Interviewer: The target is a PDZ domain-containing protein from Bacillales: NAVIAAYQKAGKQVKYSFNGIFASSVVSDMPAKGKIEVGDKIISADGKTYESAEKLIDYISSKKAGEKVTFHIERDTKEKTVVIVLKSFPDDPKRAGIGVALYTDRNVKV

The starting binder is an antibody Fv: VH: EVKLVESGGGLVKPGGSLKLSCTASGITSSSPLMSWVRQIPEKRLEWVASILYNGRAFYPDSVKGRFTISRDNVRNILYLQMSSLRSEDTALYYCARLGDVDYWGQGTLVTVSS VL: DIVMTQAAFSNPVTLGTSASISCRSTKSINHYYYFSLLYWYLQKPGQSPQLLIYQNYYLASGVPDRFSSSGSGTDFTLRISRVEAEDVGVYYCAQEYELRFTFGGGTKLEIK

How does it sit?

Designer: All structures and binding effects here are computed, not measured, and may be mistaken. Numbering is sequential along each chain; H: and L: mark the heavy and light chains, and unprefixed residues are the target's.

CDR-L1 lays aromatics against Val27, Ile57, Phe89 and Ala101, CDR-L2 lies along Ser25 to Ser28, and CDR-L3 meets Tyr103. H:Arg56 and H:Asp100 form salt bridges with Asp105 and Lys33, respectively.

Interviewer: What do L:Tyr32Phe, L:Phe35Val, L:Leu37Tyr and L:Tyr58Ile do together?

Designer: The variant ranks far worse, with no reliable placement. Shrinking L:Phe35 in CDR-L1 may uncover Val27, Phe89 and Ala101, and isoleucine cannot keep L:Tyr58's hydrogen bond to the Ser28 backbone.

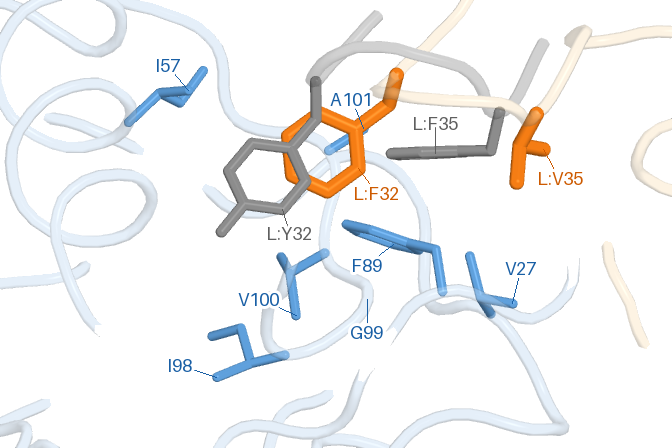
L:Tyr32Phe and L:Phe35Val near Val27, Ile57 and Phe89, with old side chains gray, new ones orange and target residues blue. In every panel, a dashed line is a polar contact in that particular model; the text counts only contacts that most of the models share.

Interviewer: And L:Tyr34Gly, L:Tyr57Arg and L:Tyr58Asn?

Designer: The ranking holds about level, so the starting design stays. In a shifted pose, CDR-L2 trades packing against Pro90 and Val27 for a salt bridge from L:Arg57 to Asp91, while L:Gly34 only grazes Arg95. Gains and losses may cancel.

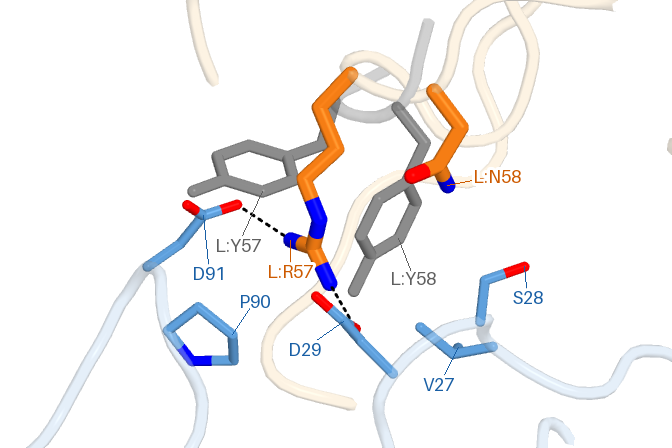
L:Tyr58Asn and L:Tyr57Arg near Val27, Ser28, Pro90 and Asp91.

Interviewer: What about H:Tyr53Arg?

Designer: The modelled interface improves greatly, making this the incumbent. The CDR-H2 tyrosine merely rests against Asp76; arginine keeps that contact and forms salt bridges with both Glu37 and Asp76. A long, positive side chain apparently suits this acidic pair.

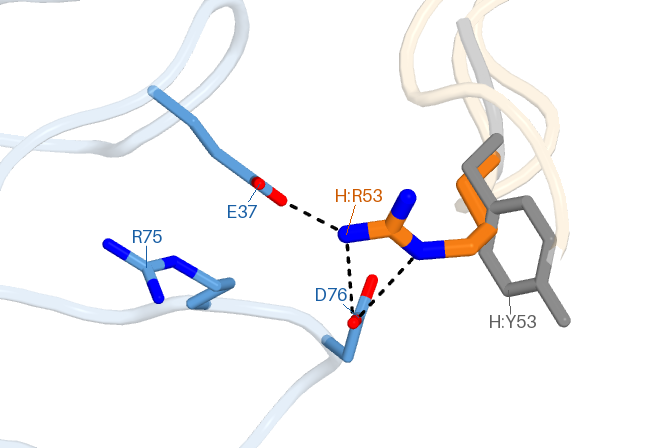
H:Tyr53Arg beside Glu37, Arg75 and Asp76.

Interviewer: How do H:Pro32Tyr, H:Asn54Ser, L:Tyr33Ser and L:Leu37Ile fare?

Designer: They rank far worse than the incumbent. Small L:Ser33 gives up the tyrosine's packing against Ile57, Ser61 and Phe89. The pose moves, H:Tyr32 in CDR-H1 finds no lasting partner, and H:Arg53 loses Glu37. Any of these could contribute.

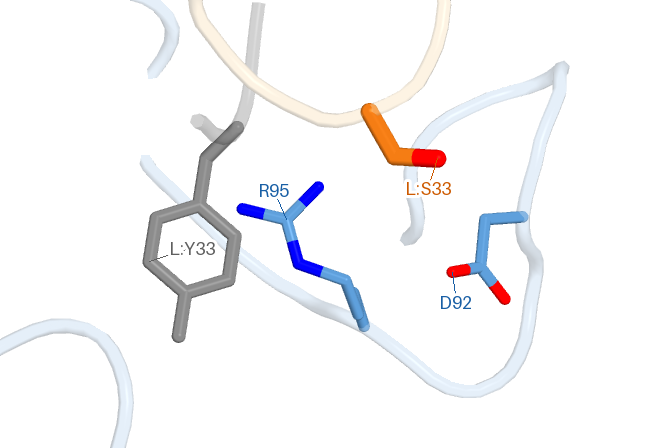
L:Tyr33Ser near Asp92 and Arg95, with the old binder overlaid on the new pose.

Interviewer: And H:Leu52Asn, H:Arg56Ile and H:Asp100Gly?

Designer: That variant ranks far worse and has no dependable pose. It removes the CDR-H2 and CDR-H3 charges that pair with Asp105 and Lys33, plus the leucine against Val38 and Gly39, probably costing several anchors at once.

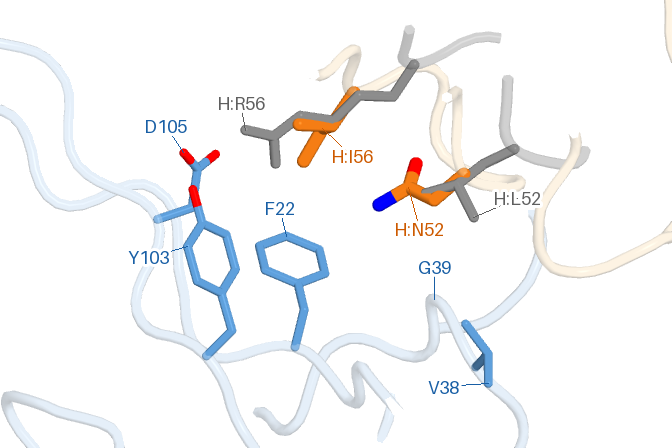
H:Arg56Ile and H:Leu52Asn near Val38, Gly39 and Asp105.

Interviewer: What happens with H:Arg53Tyr, L:Phe35Pro and L:Tyr57Arg?

Designer: The modelled interface deteriorates sharply. L:Pro35 meets Val27 and L:Arg57 pairs with Asp91, but H:Tyr53 forfeits both salt bridges. That reversal is the likely cause, given arginine's effect alone.

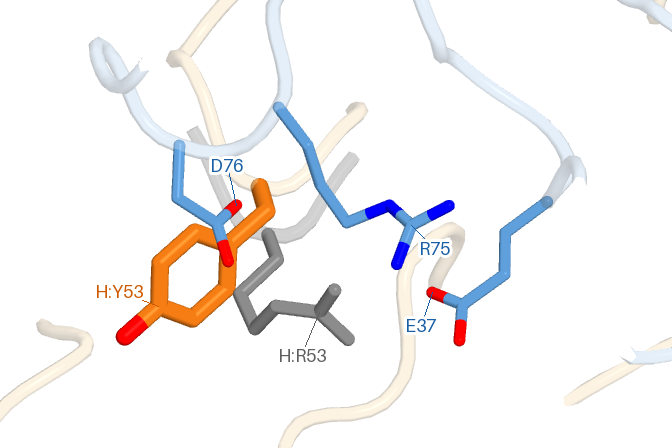
H:Arg53Tyr beside Glu37, Arg75 and Asp76.

Interviewer: And with H:Arg53Trp, L:Tyr54Arg and L:Tyr58Phe?

Designer: This ranks far worse. Tryptophan spreads over Glu74 to Thr77, framework L:Arg54 hydrogen-bonds to Ser28, and L:Phe58 covers Val27 to Asp29. However, the binder shifts, and the bridges to Glu37, Asp76 and Lys33 disappear. Extra packing seems a poor substitute for paired charges.

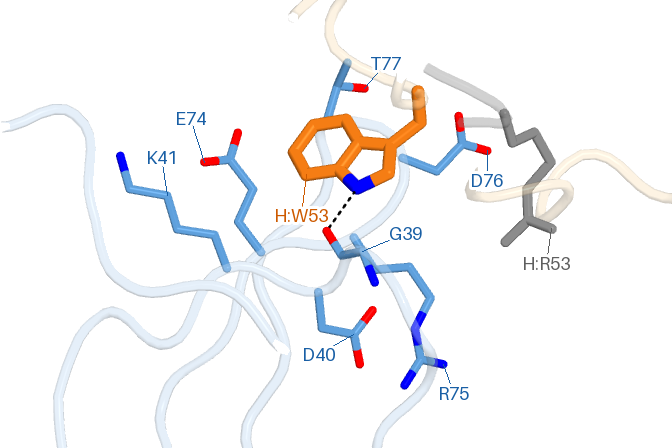
H:Arg53Trp near Gly39, Glu74, Arg75 and Asp76.

Interviewer: What about H:Pro32Tyr, L:Phe35Ile, L:Tyr58His and L:Glu98Leu?

Designer: The modelled interface deteriorates greatly. In an altered pose, L:Ile35 meets Val27 and Gly99, L:His58 meets Ser28 and Asp29, and L:Leu98 retains Tyr103. H:Tyr32 hydrogen-bonds to Glu37 while H:Arg53 loses it. Both variants carrying H:Tyr32 lose that bridge, suggesting the ring interferes.

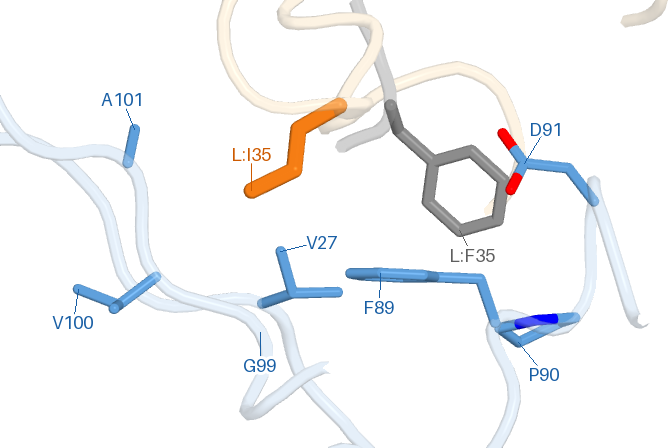
L:Phe35Ile near Val27, Asp91 and Gly99.

Interviewer: How about H:Arg53Gln, L:Tyr54Leu and L:Glu96Asp?

Designer: They rank worse. Glutamine still touches Asp76 but, being neutral, forms no salt bridges. Both light-chain positions remain marginal contacts, so the missing charge is the likeliest explanation.

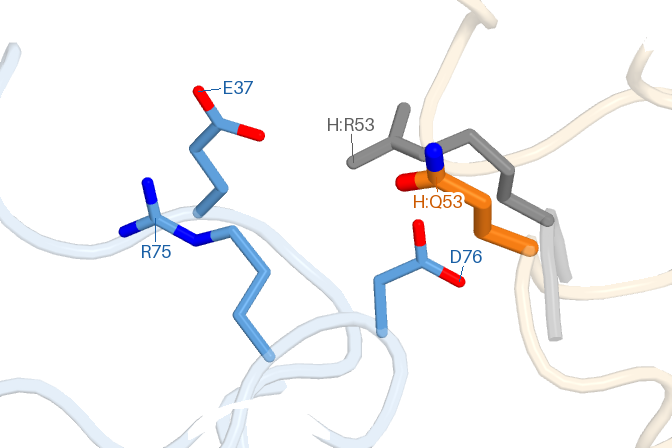
H:Arg53Gln beside Glu37, Arg75 and Asp76.

Interviewer: And L:Tyr33Phe, L:Phe35Pro, L:Tyr54Asp and L:Tyr58Lys?

Designer: The ranking is essentially unchanged, and the incumbent stays. L:Phe33 keeps Ile57 but loses a backbone hydrogen bond to Arg95. L:Pro35 meets Val27 and Phe89, L:Asp54 hydrogen-bonds to Ser28, and L:Lys58 pairs with Asp29. This surface seems to accept alternative contacts.

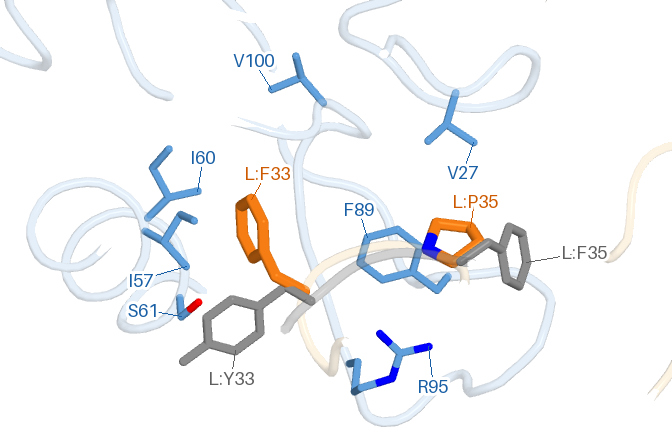
L:Tyr33Phe and L:Phe35Pro near Val27, Ile57, Ile60 and Phe89.

Interviewer: What does H:Leu52Pro do?

Designer: It ranks far worse. Leucine sits against Val38 and Gly39, whereas proline only brushes Val38, and neighbouring H:Arg53 loses its bridge to Asp76. Proline's constrained backbone may also distort CDR-H2.

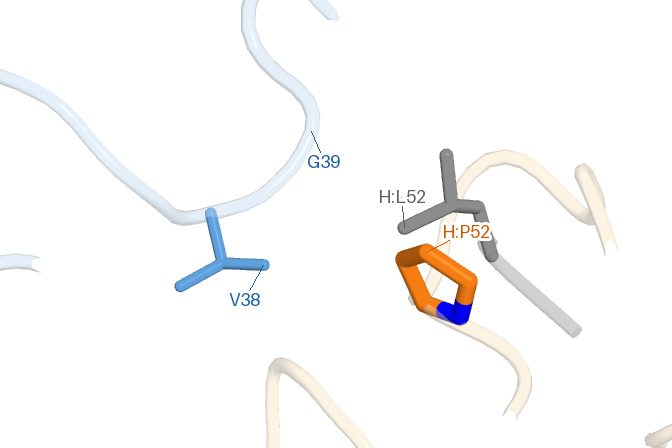
H:Leu52Pro beside Val38 and Gly39.

Interviewer: And L:Tyr32Ile?

Designer: It ranks about the same and is not kept. The tyrosine skims Ile57 and Asp58, while isoleucine nestles against Ser25, Val27 and Gly99 to Ala101. L:Tyr34 loses Phe89, perhaps offsetting that packing.

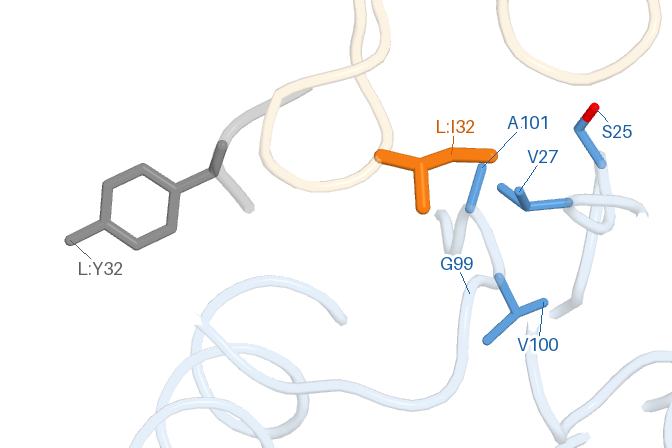
L:Tyr32Ile near Ser25, Val27 and Ala101, with the old binder overlaid on the new pose.

Interviewer: What about L:Tyr57Arg, L:Tyr58Asn and L:Leu99Ile?

Designer: The modelled interface improves, and all three enter the incumbent. L:Arg57 replaces a disengaged tyrosine, lying against Pro90 and pairing with Asp91. L:Asn58 relinquishes Val27, and L:Ile99 in CDR-L3 keeps only Ser24. The new bridge may help, though earlier variants containing it do not improve, so context seems to matter.

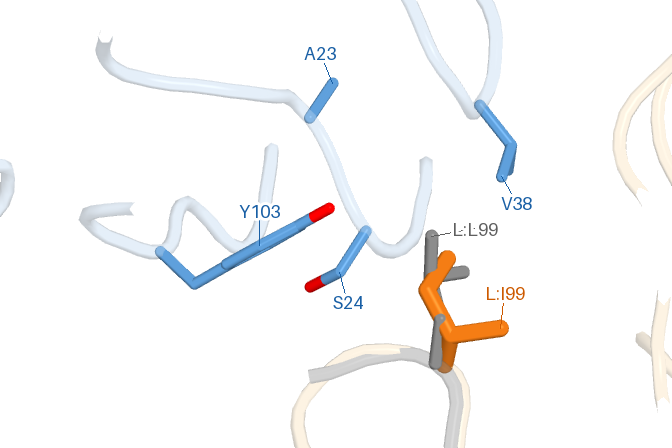
L:Leu99Ile near Ser24, Val38 and Tyr103.

Interviewer: How do L:Tyr32Gly, L:Tyr34Gly, L:Glu98Arg and L:Ile99Leu fare?

Designer: Together they rank worse. The glycines surrender ring packing against Ile57, Phe89 and Arg95, although the L:Gly32 backbone hydrogen-bonds to Arg95. L:Arg98 touches Tyr103 without forming a salt bridge, and L:Leu99 regains Tyr103, apparently too little compensation.

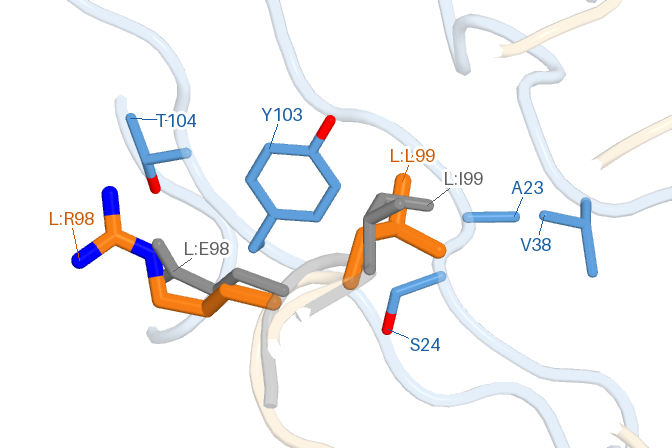
L:Ile99Leu and L:Glu98Arg near Ser24, Val38 and Tyr103.

Interviewer: And L:Tyr33Gly, L:Tyr34Gly, L:Glu98Arg and L:Phe101Trp?

Designer: This variant ranks better and becomes the incumbent. The glycines shed packing against Ile57, Phe89 and Ala101, but L:Tyr32 now covers Ile57 and Ala101 and takes over L:Tyr33's hydrogen bond to the Leu102 backbone. L:Arg98 keeps Tyr103 and pairs with Glu54, which glutamate would repel; L:Trp101 makes no lasting target contact. Retaining L:Tyr32 and gaining that bridge may explain the contrast with the previous variant.

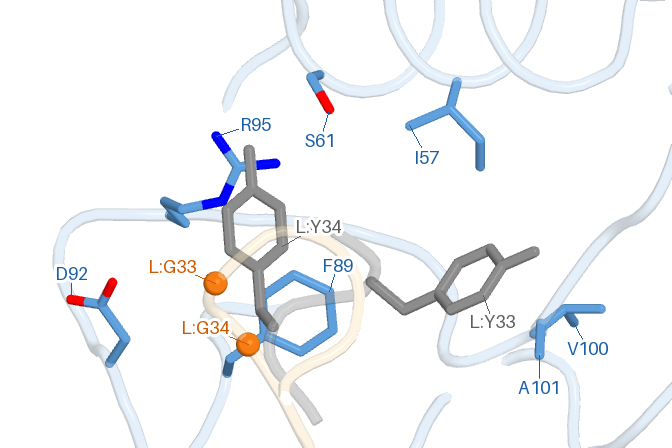
L:Tyr34Gly and L:Tyr33Gly near Ile57, Phe89 and Arg95.

Interviewer: What does L:Tyr32Arg do?

Designer: The ranking hardly moves, so tyrosine stays. Arginine retains Ile57 and pairs with Asp58, but gives up Ala101 and the hydrogen bonds to Arg95 and Leu102, plausibly an even exchange.

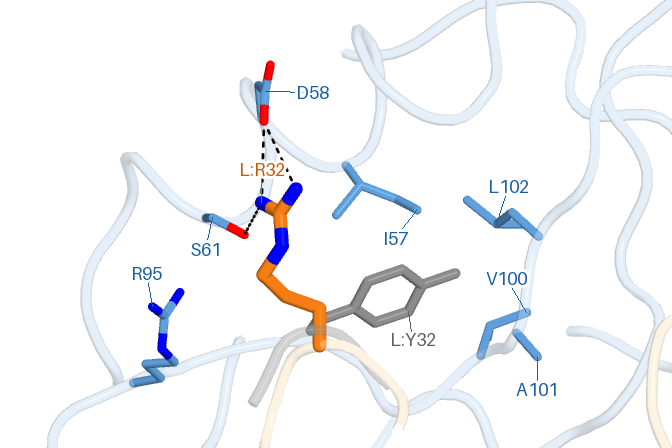
L:Tyr32Arg near Ile57, Asp58, Ala101 and Leu102.

Interviewer: Which design is best overall?

Designer: The incumbent, carrying H:Tyr53Arg, L:Tyr33Gly, L:Tyr34Gly, L:Tyr57Arg, L:Tyr58Asn, L:Glu98Arg, L:Leu99Ile and L:Phe101Trp. It ranks far better than the start, with a confidently predicted interface.

Its sequence is: VH: EVKLVESGGGLVKPGGSLKLSCTASGITSSSPLMSWVRQIPEKRLEWVASILRNGRAFYPDSVKGRFTISRDNVRNILYLQMSSLRSEDTALYYCARLGDVDYWGQGTLVTVSS VL: DIVMTQAAFSNPVTLGTSASISCRSTKSINHYGGFSLLYWYLQKPGQSPQLLIYQNRNLASGVPDRFSSSGSGTDFTLRISRVEAEDVGVYYCAQEYRIRWTFGGGTKLEIK

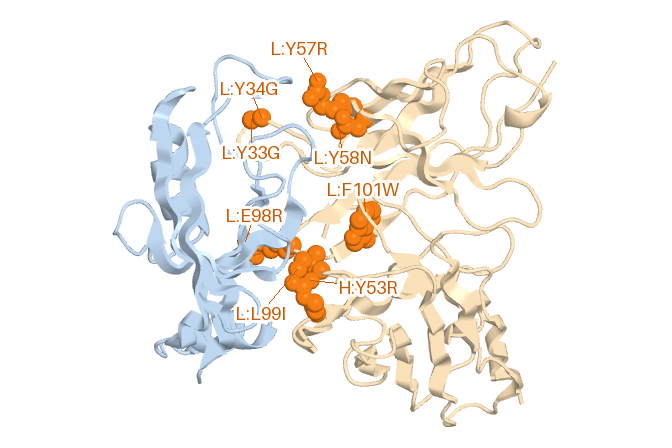
The whole final complex, with the target pale blue, the binder pale orange and side chains that differ from the start as orange spheres.

Interviewer: What does this target want from a binder?

Designer: The predictions favor complementary charges around a hydrophobic patch. The clearest case is H:Arg53 between Glu37 and Asp76. L:Arg57 pairs with Asp29 and Asp91, L:Arg98 with Glu54, H:Arg56 with Asp105 and H:Asp100 with Lys33, though no variant isolates these.

They also favor H:Leu52 against Val38 and Gly39, and nonpolar cover for Val27, Phe89 and Ala101, supplied here by L:Phe35. Light-chain position 32 accepts tyrosine, isoleucine or arginine, and with tyrosine there, the next two residues can be glycine.

The predictions argue against neutral replacements for H:Arg53 and against H:Leu52Pro. Less certainly, they disfavor H:Pro32Tyr and stripping several heavy-chain anchors together.